An arginine juts from a helix in the middle of this site, with hydrophobic side chains and an aspartate nearby. The target is the N-terminal domain-containing protein of ribosome maturation factor RimP from Bacillota, and the binder is an antibody Fv.

Target sequence: MKEKIIEAVGNRLDKLEVWIDDVRLTREGTEETLEIVLDSKDMIDLQKVVMATRIINPILDKIDLIDHAYTLDVYAKEKGVEKDA

Starting binder: VH: EVQLQESGPSLVKPSQTLSLTCSVTGDSSRRYEVSWIRKFPGNKLEYMGYIFANGIINYHPSLKSRISITRDTSKNQHYLQLSSVTTEDTATYYCANVPSGYWGEGTLVTVSA VL: DIVLTQSPATLSVTPGDSVSLSCRASQSVYDFLHWYQQKSHESPRLLIKYASTRVSGIPSRFSGSGSGTDFTLSINSVETEDFGMYFCQQSYGLLMTFGGGTKLEIK

Predicted structure:
């Protein structure tokens, strides 16, 4: 799943200087959420999250990997918690 | 695929609050932002504001003091309220997901005494 | 906010003519520029996304070009069904905006 989403997105996020760091499918009760975690060299502001979501959403419709309704949550990887070694 | 449909009154008096509902259906309906757009007489489009799938809301600055966009996720309905209307708010109102090209049919709202 | 200026405001043509519609942004929107068609009594219809990508089902006579601040929608051999309003729309800013529109009308 993650690999197919990353492949379908391709270089379309490059203009935002962000990339997909992780893709997760989580369930809480009856709610299923597809999480897409973005990463970048710098901080990712709200504008970039919004723009990335607008790019990703139609691609998800086209590849149609999940055959039922789900919530999409696109968000930035937290930089202050994870350090480069 | 997403389907959107606007509903609400077609006539509102000046100084009242315009209230519209957008009903959203389809398998992708939980993923898309919902925007409100209006088309004035004279074919000018104005992006009024949106609510993102995660609940983040943004309004056009010129409307910020008068506009409210809310939703009921259990009903998959979105609501537009525009307070203190004048005849200059007469327009066709759309709810849409603009980036993907999914638009409602639009509803004409006339503000008149 | 990002202002999109469309020109001309009105374009009068005969079916079979080829035309170009212009959209200029007040700041770079990269390729985050889209084109819509709206006919009387219809909802807007997305034609071109990301400056140059034709949406599935849109006739090949429609094409888009440009990046940054200057964008063009081209219609090769206008058909009678093409008359109506054309809007550009940017998705680069947090608040999306539309151009003022170009009316394509029969001469």
């Amino acid at each position: 799943m993650k690999e197919k989403i990353i492949e379908a997105v391709g270089n379309r996020l490059d203009k935002l200087e962000v990339w997909i760091d992780d893709v997760r499918l989580t369930r809480e009760g009856t709610e299923e959420t597809l999480e897409i975690v973005l990463d970048s060299k710098d901080m990712i502001d709200l504008q970039k999250v919004v723009m990335a979501t607008r790019i990703i959403n139609p691609i998800l419709d086209k590849i149609d990997l999940i055959d039922h309704a789900y919530t999409l949550d696109v968000y930035a990887k937290e930089k202050g918690v994870e350090k480069d070694a | 695929e997403v389907q959107l449909q606007e509903s609400g009154p077609s006539l509102v008096k000046p100084s009242q609050t315009l209230s519209l509902t957008c009903s959203v259906t389809g398998d992708s309906s939980r993923r898309y932002e919902v925007s409100w757009i209006r088309k004035f007489p004279g074919n000018k489009l104005e992006y009024m504001g949106y609510i993102f799938a995660n609940g983040i809301i943004n309004y056009h600055p010129s409307l910020k003091s008068r506009i409210s966009i809310t939703r009921d996720t259990s009903k998959n309905q979105h609501y537009l309220q525009l307070s203190s209307v004048t005849t200059e708010d007469t327009a066709t109102y759309y709810c849409a997901n603009v980036p993907s090209g999914y638009w409602g049919e639009g509803t004409l709202v006339t503000v008149s005494a | 906010d990002i202002v999109l200026t469309q020109s001309p405001a009105t374009l009068s043509v005969t079916p079979g003519d080829s035309v170009s519609l212009s959209c200029r942004a007040s700041q770079s929107v990269y390729d985050f520029l889209h084109w819509y068609q709206q006919k009387s009594h219809e909802s807007p219809r997305l034609l071109i996304k990301y400056a140059s990508t034709r949406v599935s089902g849109i006739p090949s006579r429609f094409s888009g070009s440009g990046s940054g601040t200057d964008f063009t929608l081209s219609i090769n051999s206008v058909e009678t069904e093409d008359f109506g309003m054309y809007f550009c729309q940017q998705s680069y800013g947090l608040l999306m905006t539309f151009g003022g529109g170009t009316k394509l009308e029969i001469k």

Every structure here is model-generated, and every binding effect is predicted from those structures rather than measured. H: and L: mark the binder's heavy and light chains, each numbered sequentially, and unprefixed residues belong to the target.

At the outset, that central Arg54 pairs with H:Glu33. CDR-H1 reaches Asn57, Asp61 and Tyr70, while the light chain covers Lys15 and the helix face from Leu46 to Ile55. This design is the first running best.

## Mutant 1: H:Asp27 and H:Glu33

With phenylalanine in place of H:Asp27 and glutamine in place of H:Glu33, the binder is likely poorer than the running best. The aspartate only grazes Ala69 and Tyr70, but the glutamate forms a salt bridge with Arg54. Losing that charge is a plausible cause, though the mutant yields no reliable pose to inspect.

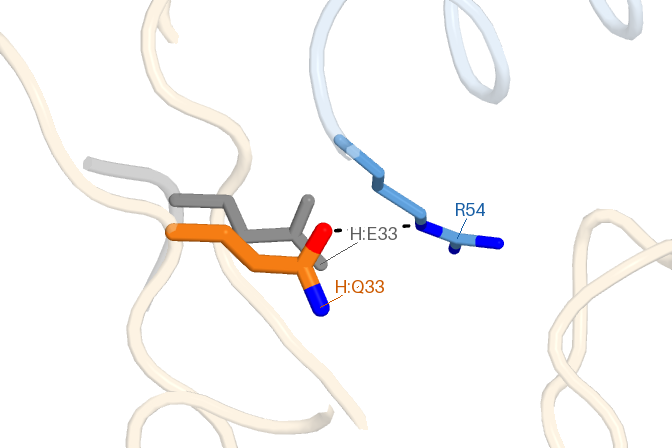
Glutamine in place of H:Glu33 beside Arg54, with the old side chain gray, the new one orange and the target blue. Only one of the repeated predictions is pictured each time, with dashes for its possible hydrogen bonds; the description keeps to bonds found in a majority of the models.

## Mutant 2: H:Ser100 and L:Gly93

Glutamate in place of H:Ser100 and asparagine in place of L:Gly93 give a better predicted binder. In CDR-H3, the longer glutamate packs against Pro58, which serine only brushes. The asparagine gives up glycine's backbone hydrogen bond to Arg54 and just reaches Gln47. Both replacements carry forward, their separate effects unknown.

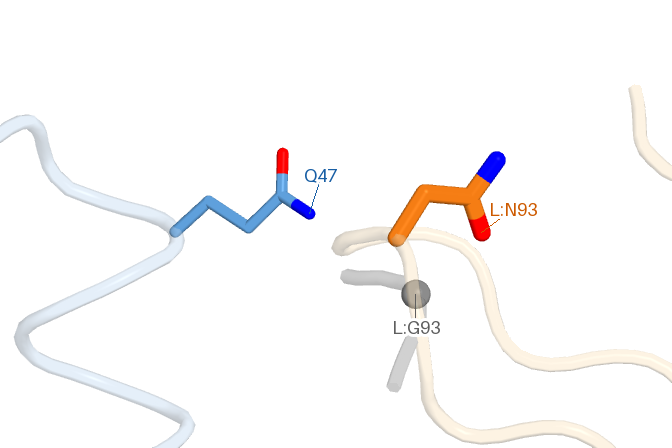
Asparagine in place of L:Gly93, near Gln47.

## Mutant 3: H:Tyr32 and L:Leu94

The modelled interface with serine in place of H:Tyr32 and isoleucine in place of L:Leu94 is much worse than that of the running best. Tyrosine lies against Asn57 and Asp61 and hydrogen-bonds to the latter, while serine hardly reaches Asn57. Isoleucine keeps leucine's contacts with Leu46, Gln47 and Val50, so the missing ring is the likelier cause.

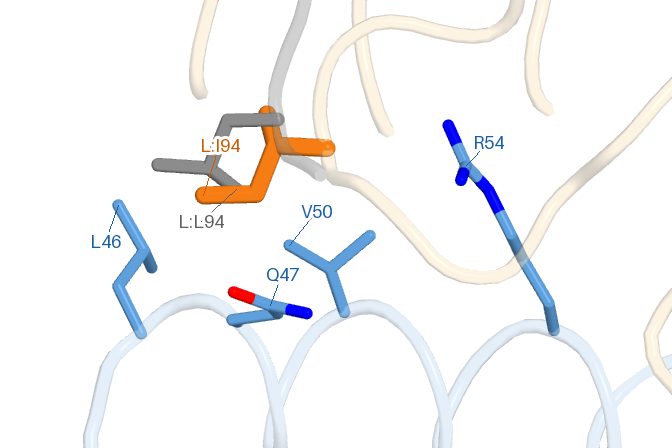
Isoleucine in place of L:Leu94, with Leu46, Gln47, Val50 and Arg54.

## Mutant 4: H:Glu100 and L:Thr53

With serine in place of H:Glu100 and asparagine in place of L:Thr53, predicted affinity goes down. The packing on Pro58 fades, and neither residue at L:53 holds a target contact. This suggests the glutamate is useful, without isolating it.

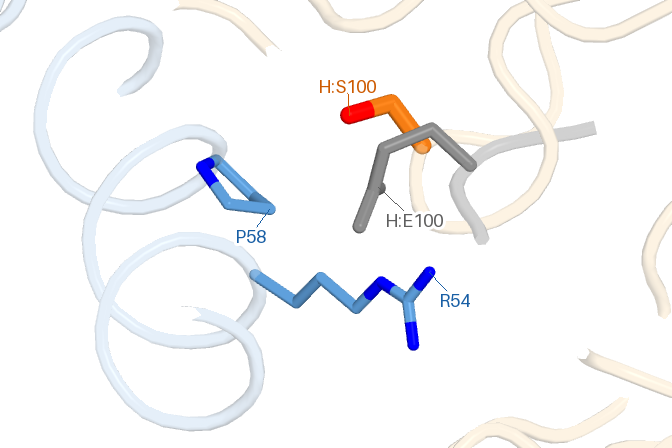
Serine in place of H:Glu100, with Arg54 and Pro58.

## Mutant 5: L:Ser91 and L:Leu94

Modelling suggests that, with threonine in place of L:Ser91 and valine in place of L:Leu94, the binder loses much of its affinity. Threonine adds a backbone hydrogen bond to Arg54, but the shorter valine keeps only Gln47. Uncovering hydrophobic Leu46 and Val50 may outweigh the new bond.

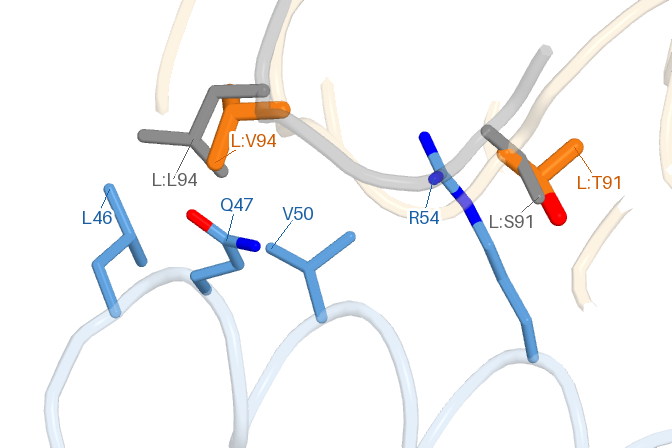
Threonine in place of L:Ser91 and valine in place of L:Leu94, with Leu46, Gln47, Val50 and Arg54.

## Mutant 6: L:Tyr92 and L:Met96

The mutant with phenylalanine in place of L:Tyr92 and isoleucine in place of L:Met96 is predicted to keep about the same affinity. The hydrogen bond from L:92 to Gln47 survives, since it uses the backbone, and the new ring rests on Met51. Isoleucine leans on Arg54 as methionine does. Neither replacement is kept.

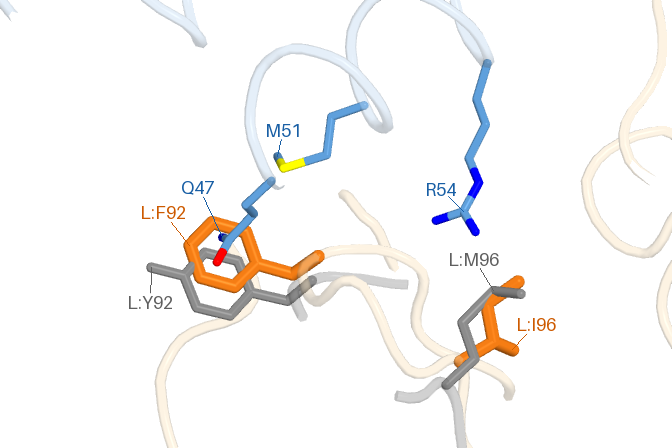
Phenylalanine in place of L:Tyr92 and isoleucine in place of L:Met96, with Gln47, Met51 and Arg54.

## Mutant 7: H:Arg31 and L:Ser91

With aspartate in place of H:Arg31 and threonine in place of L:Ser91, the binder is likely far poorer than the running best. The arginine forms a salt bridge with Asp61, hydrogen-bonds to Asn57 and Tyr70, and packs against Leu60, Tyr70, Thr71 and Leu72. A short, negative side chain could hardly do this and might repel Asp61, but no dependable pose emerges to confirm it.

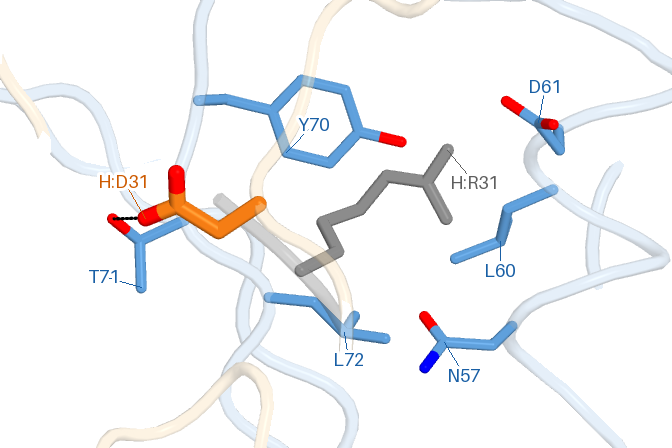
Aspartate in place of H:Arg31, with Asn57, Leu60, Asp61, Tyr70, Thr71 and Leu72.

## Mutant 8: L:Thr53 and L:Asn93

Serine in place of L:Thr53 and glycine in place of L:Asn93 give a better predicted binder. Position L:53 stays clear of the target, and the restored glycine only skims Gln47 and Arg54, so the contacts do not explain the gain. Both replacements join H:Glu100 in the running best.

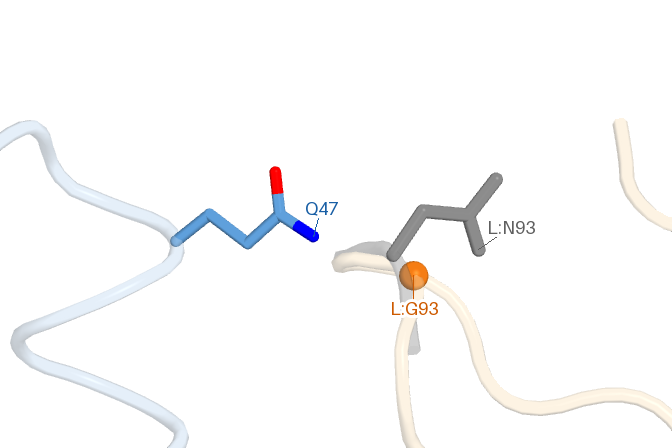
Glycine in place of L:Asn93, near Gln47.

## Mutant 9: H:Ile57

The modelled interface with lysine in place of H:Ile57 is better than that of the running best. Neither side chain at this CDR-H2 position steadily touches the target. Elsewhere, H:Glu33 gains packing on Arg54 and L:Leu94 loses Val50. The effect may be indirect, perhaps through attraction to a target that is acidic overall. The lysine carries forward.

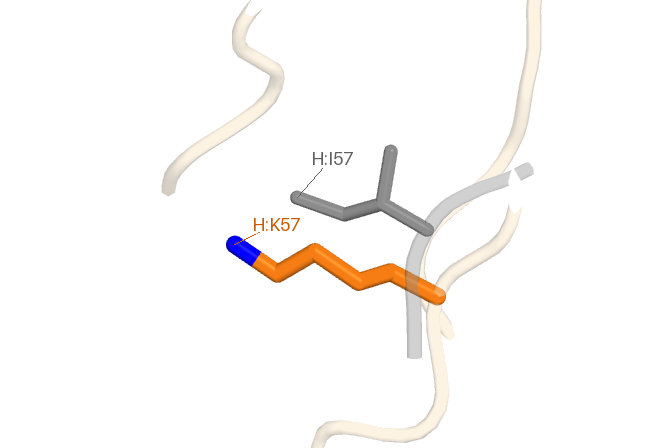
Lysine in place of H:Ile57, with no target residue close enough to draw.

## Mutant 10: H:Ala53 and L:Tyr92

With tyrosine in place of H:Ala53 and phenylalanine in place of L:Tyr92, predicted affinity falls steeply. Where alanine just grazes Thr71 and Leu72, tyrosine packs on the target's Thr53, Leu72 and Asp73 and hydrogen-bonds to the Val74 backbone. Yet CDR-H1 loses contacts: H:Ser28 with Asp61, H:Arg30 with Thr71 and H:Arg31 with Leu60. The phenylalanine sheds packing on Gln47 but was tolerated in mutant 6, so the bulky tyrosine probably displaces the neighbouring loop.

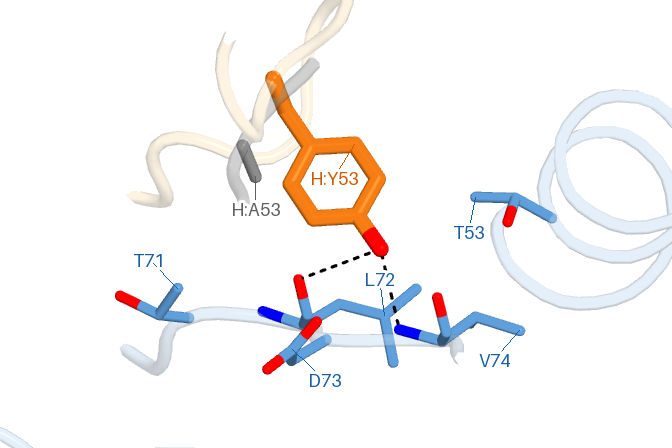
Tyrosine in place of H:Ala53, with the target's Thr53, Thr71, Leu72, Asp73 and Val74.

## Mutant 11: H:Arg31

Modelling suggests that, with asparagine in place of H:Arg31, the binder loses affinity. Asparagine hydrogen-bonds to the backbone of Tyr70 and Leu72, but lacks the salt bridge to Asp61 and the packing on Leu60 and Tyr70. This lone replacement isolates the arginine's value, which probably lies in both charge and reach.

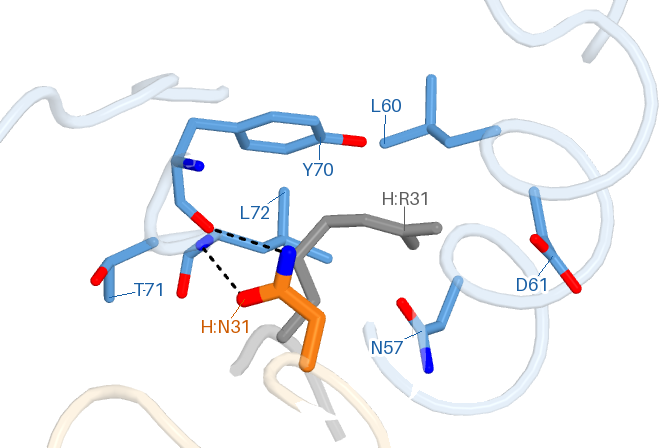
Asparagine in place of H:Arg31, with Asn57, Leu60, Asp61, Tyr70, Thr71 and Leu72.

## Mutant 12: L:Phe32

The mutant with leucine in place of L:Phe32 is predicted to lose affinity. The CDR-L1 ring spans Lys15, Leu16 and Met51, whereas leucine only brushes Lys15 and Met51. Hydrophobicity alone seems insufficient, and the patch appears to need a broad side chain.

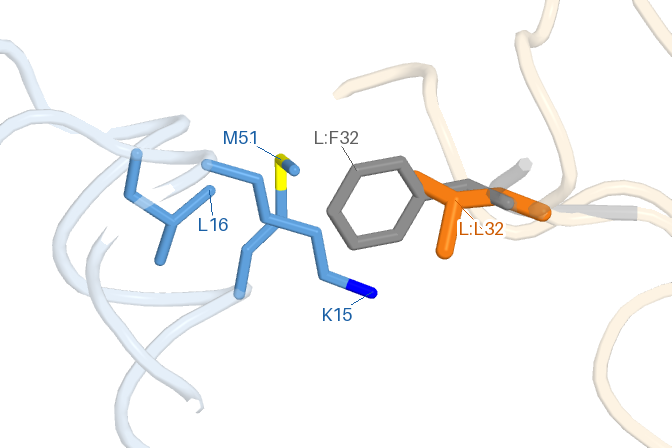
Leucine in place of L:Phe32, with Lys15, Leu16 and Met51.

## Mutant 13: H:Tyr32 and L:Asp31

With valine in place of H:Tyr32 and phenylalanine in place of L:Asp31, the binder is likely far poorer than the running best. Valine, like serine earlier, loses Asp61 and scarcely meets Asn57. Phenylalanine trades a salt bridge with Lys15 for packing against it. Either loss could contribute.

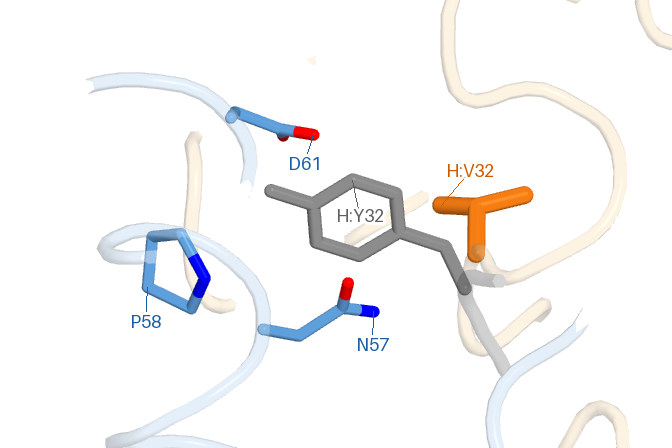
Valine in place of H:Tyr32, with Asn57, Pro58 and Asp61.

## Mutant 14: H:Arg31 and L:Tyr92

Phenylalanine in place of H:Arg31 and glycine in place of L:Tyr92 give a much worse predicted binder. The phenylalanine finds no lasting contact, and H:Ser28 and H:Tyr32 lose their hydrogen bonds to Asp61. Glycine keeps the backbone bond to Gln47 but has no ring to cover Met51. Both ends of the interface suffer.

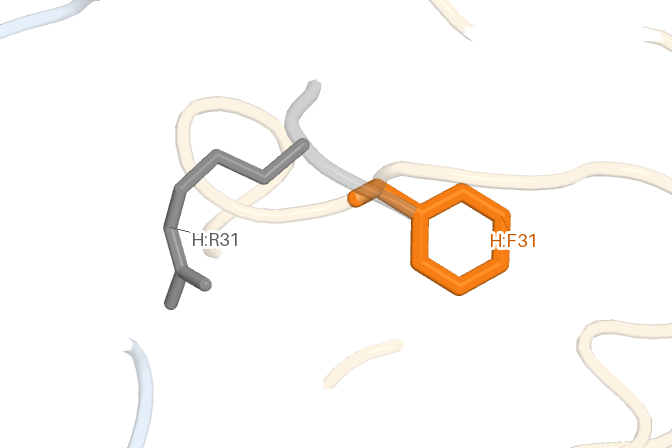
Phenylalanine in place of H:Arg31, with the old binder overlaid on the new pose and no target residue close enough to draw.

## Mutant 15: H:Arg31 and L:Tyr50

The modelled interface with lysine in place of H:Arg31 and glycine in place of L:Tyr50 is far worse than that of the running best. Lysine preserves the bonds to Asp61 and Asn57, but loses the hydrogen bond to Tyr70 and the packing on Leu60, Thr71 and Leu72. Glycine removes light contacts with Lys15 and Ile55. Charge alone may not substitute for arginine's flat guanidinium group, though the missing tyrosine could also matter.

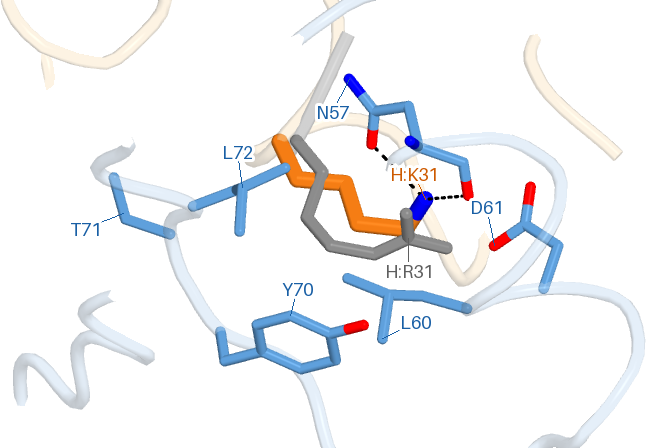
Lysine in place of H:Arg31, with Asn57, Leu60, Asp61, Tyr70, Thr71 and Leu72.

## What the target wants

The best design overall is mutant 9, predicted to bind far better than the start. It carries glutamate in place of H:Ser100, lysine in place of H:Ile57 and serine in place of L:Thr53.

Final binder: VH: EVQLQESGPSLVKPSQTLSLTCSVTGDSSRRYEVSWIRKFPGNKLEYMGYIFANGIKNYHPSLKSRISITRDTSKNQHYLQLSSVTTEDTATYYCANVPEGYWGEGTLVTVSA VL: DIVLTQSPATLSVTPGDSVSLSCRASQSVYDFLHWYQQKSHESPRLLIKYASSRVSGIPSRFSGSGSGTDFTLSINSVETEDFGMYFCQQSYGLLMTFGGGTKLEIK

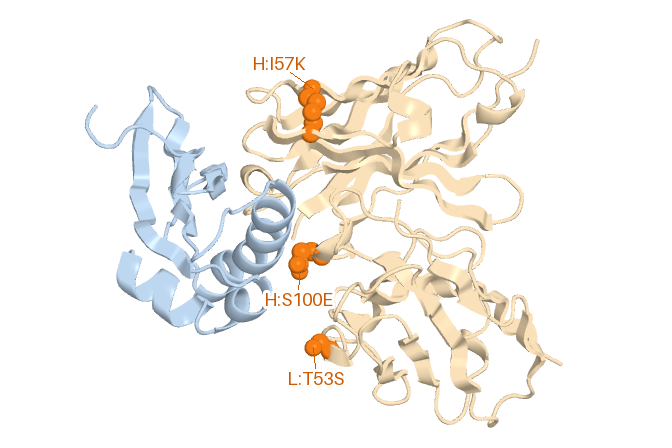
The final complex, with the target pale blue, the binder pale orange and side chains that differ from the start as orange spheres.

The predictions favor arginine at H:31, bridging Asp61 and the Tyr70–Leu72 stretch, and a broad aromatic at L:32 over Lys15, Leu16 and Met51. They also favor lysine at H:57, although it makes no steady contact.

Paired replacements, which are weaker evidence, point to tyrosine at H:32 for Asn57 and Asp61, acidic residues at H:33 and L:31 facing Arg54 and Lys15, and glutamate at H:100 against Pro58. CDR-L3 seems best served by an aromatic at L:92 over Met51 and a hydrophobic side chain at L:94 long enough to reach Leu46.

The predictions argue against shrinking these side chains, removing their complementary charges or adding bulk at H:53, where new contacts come alongside a weaker CDR-H1 hold on the target.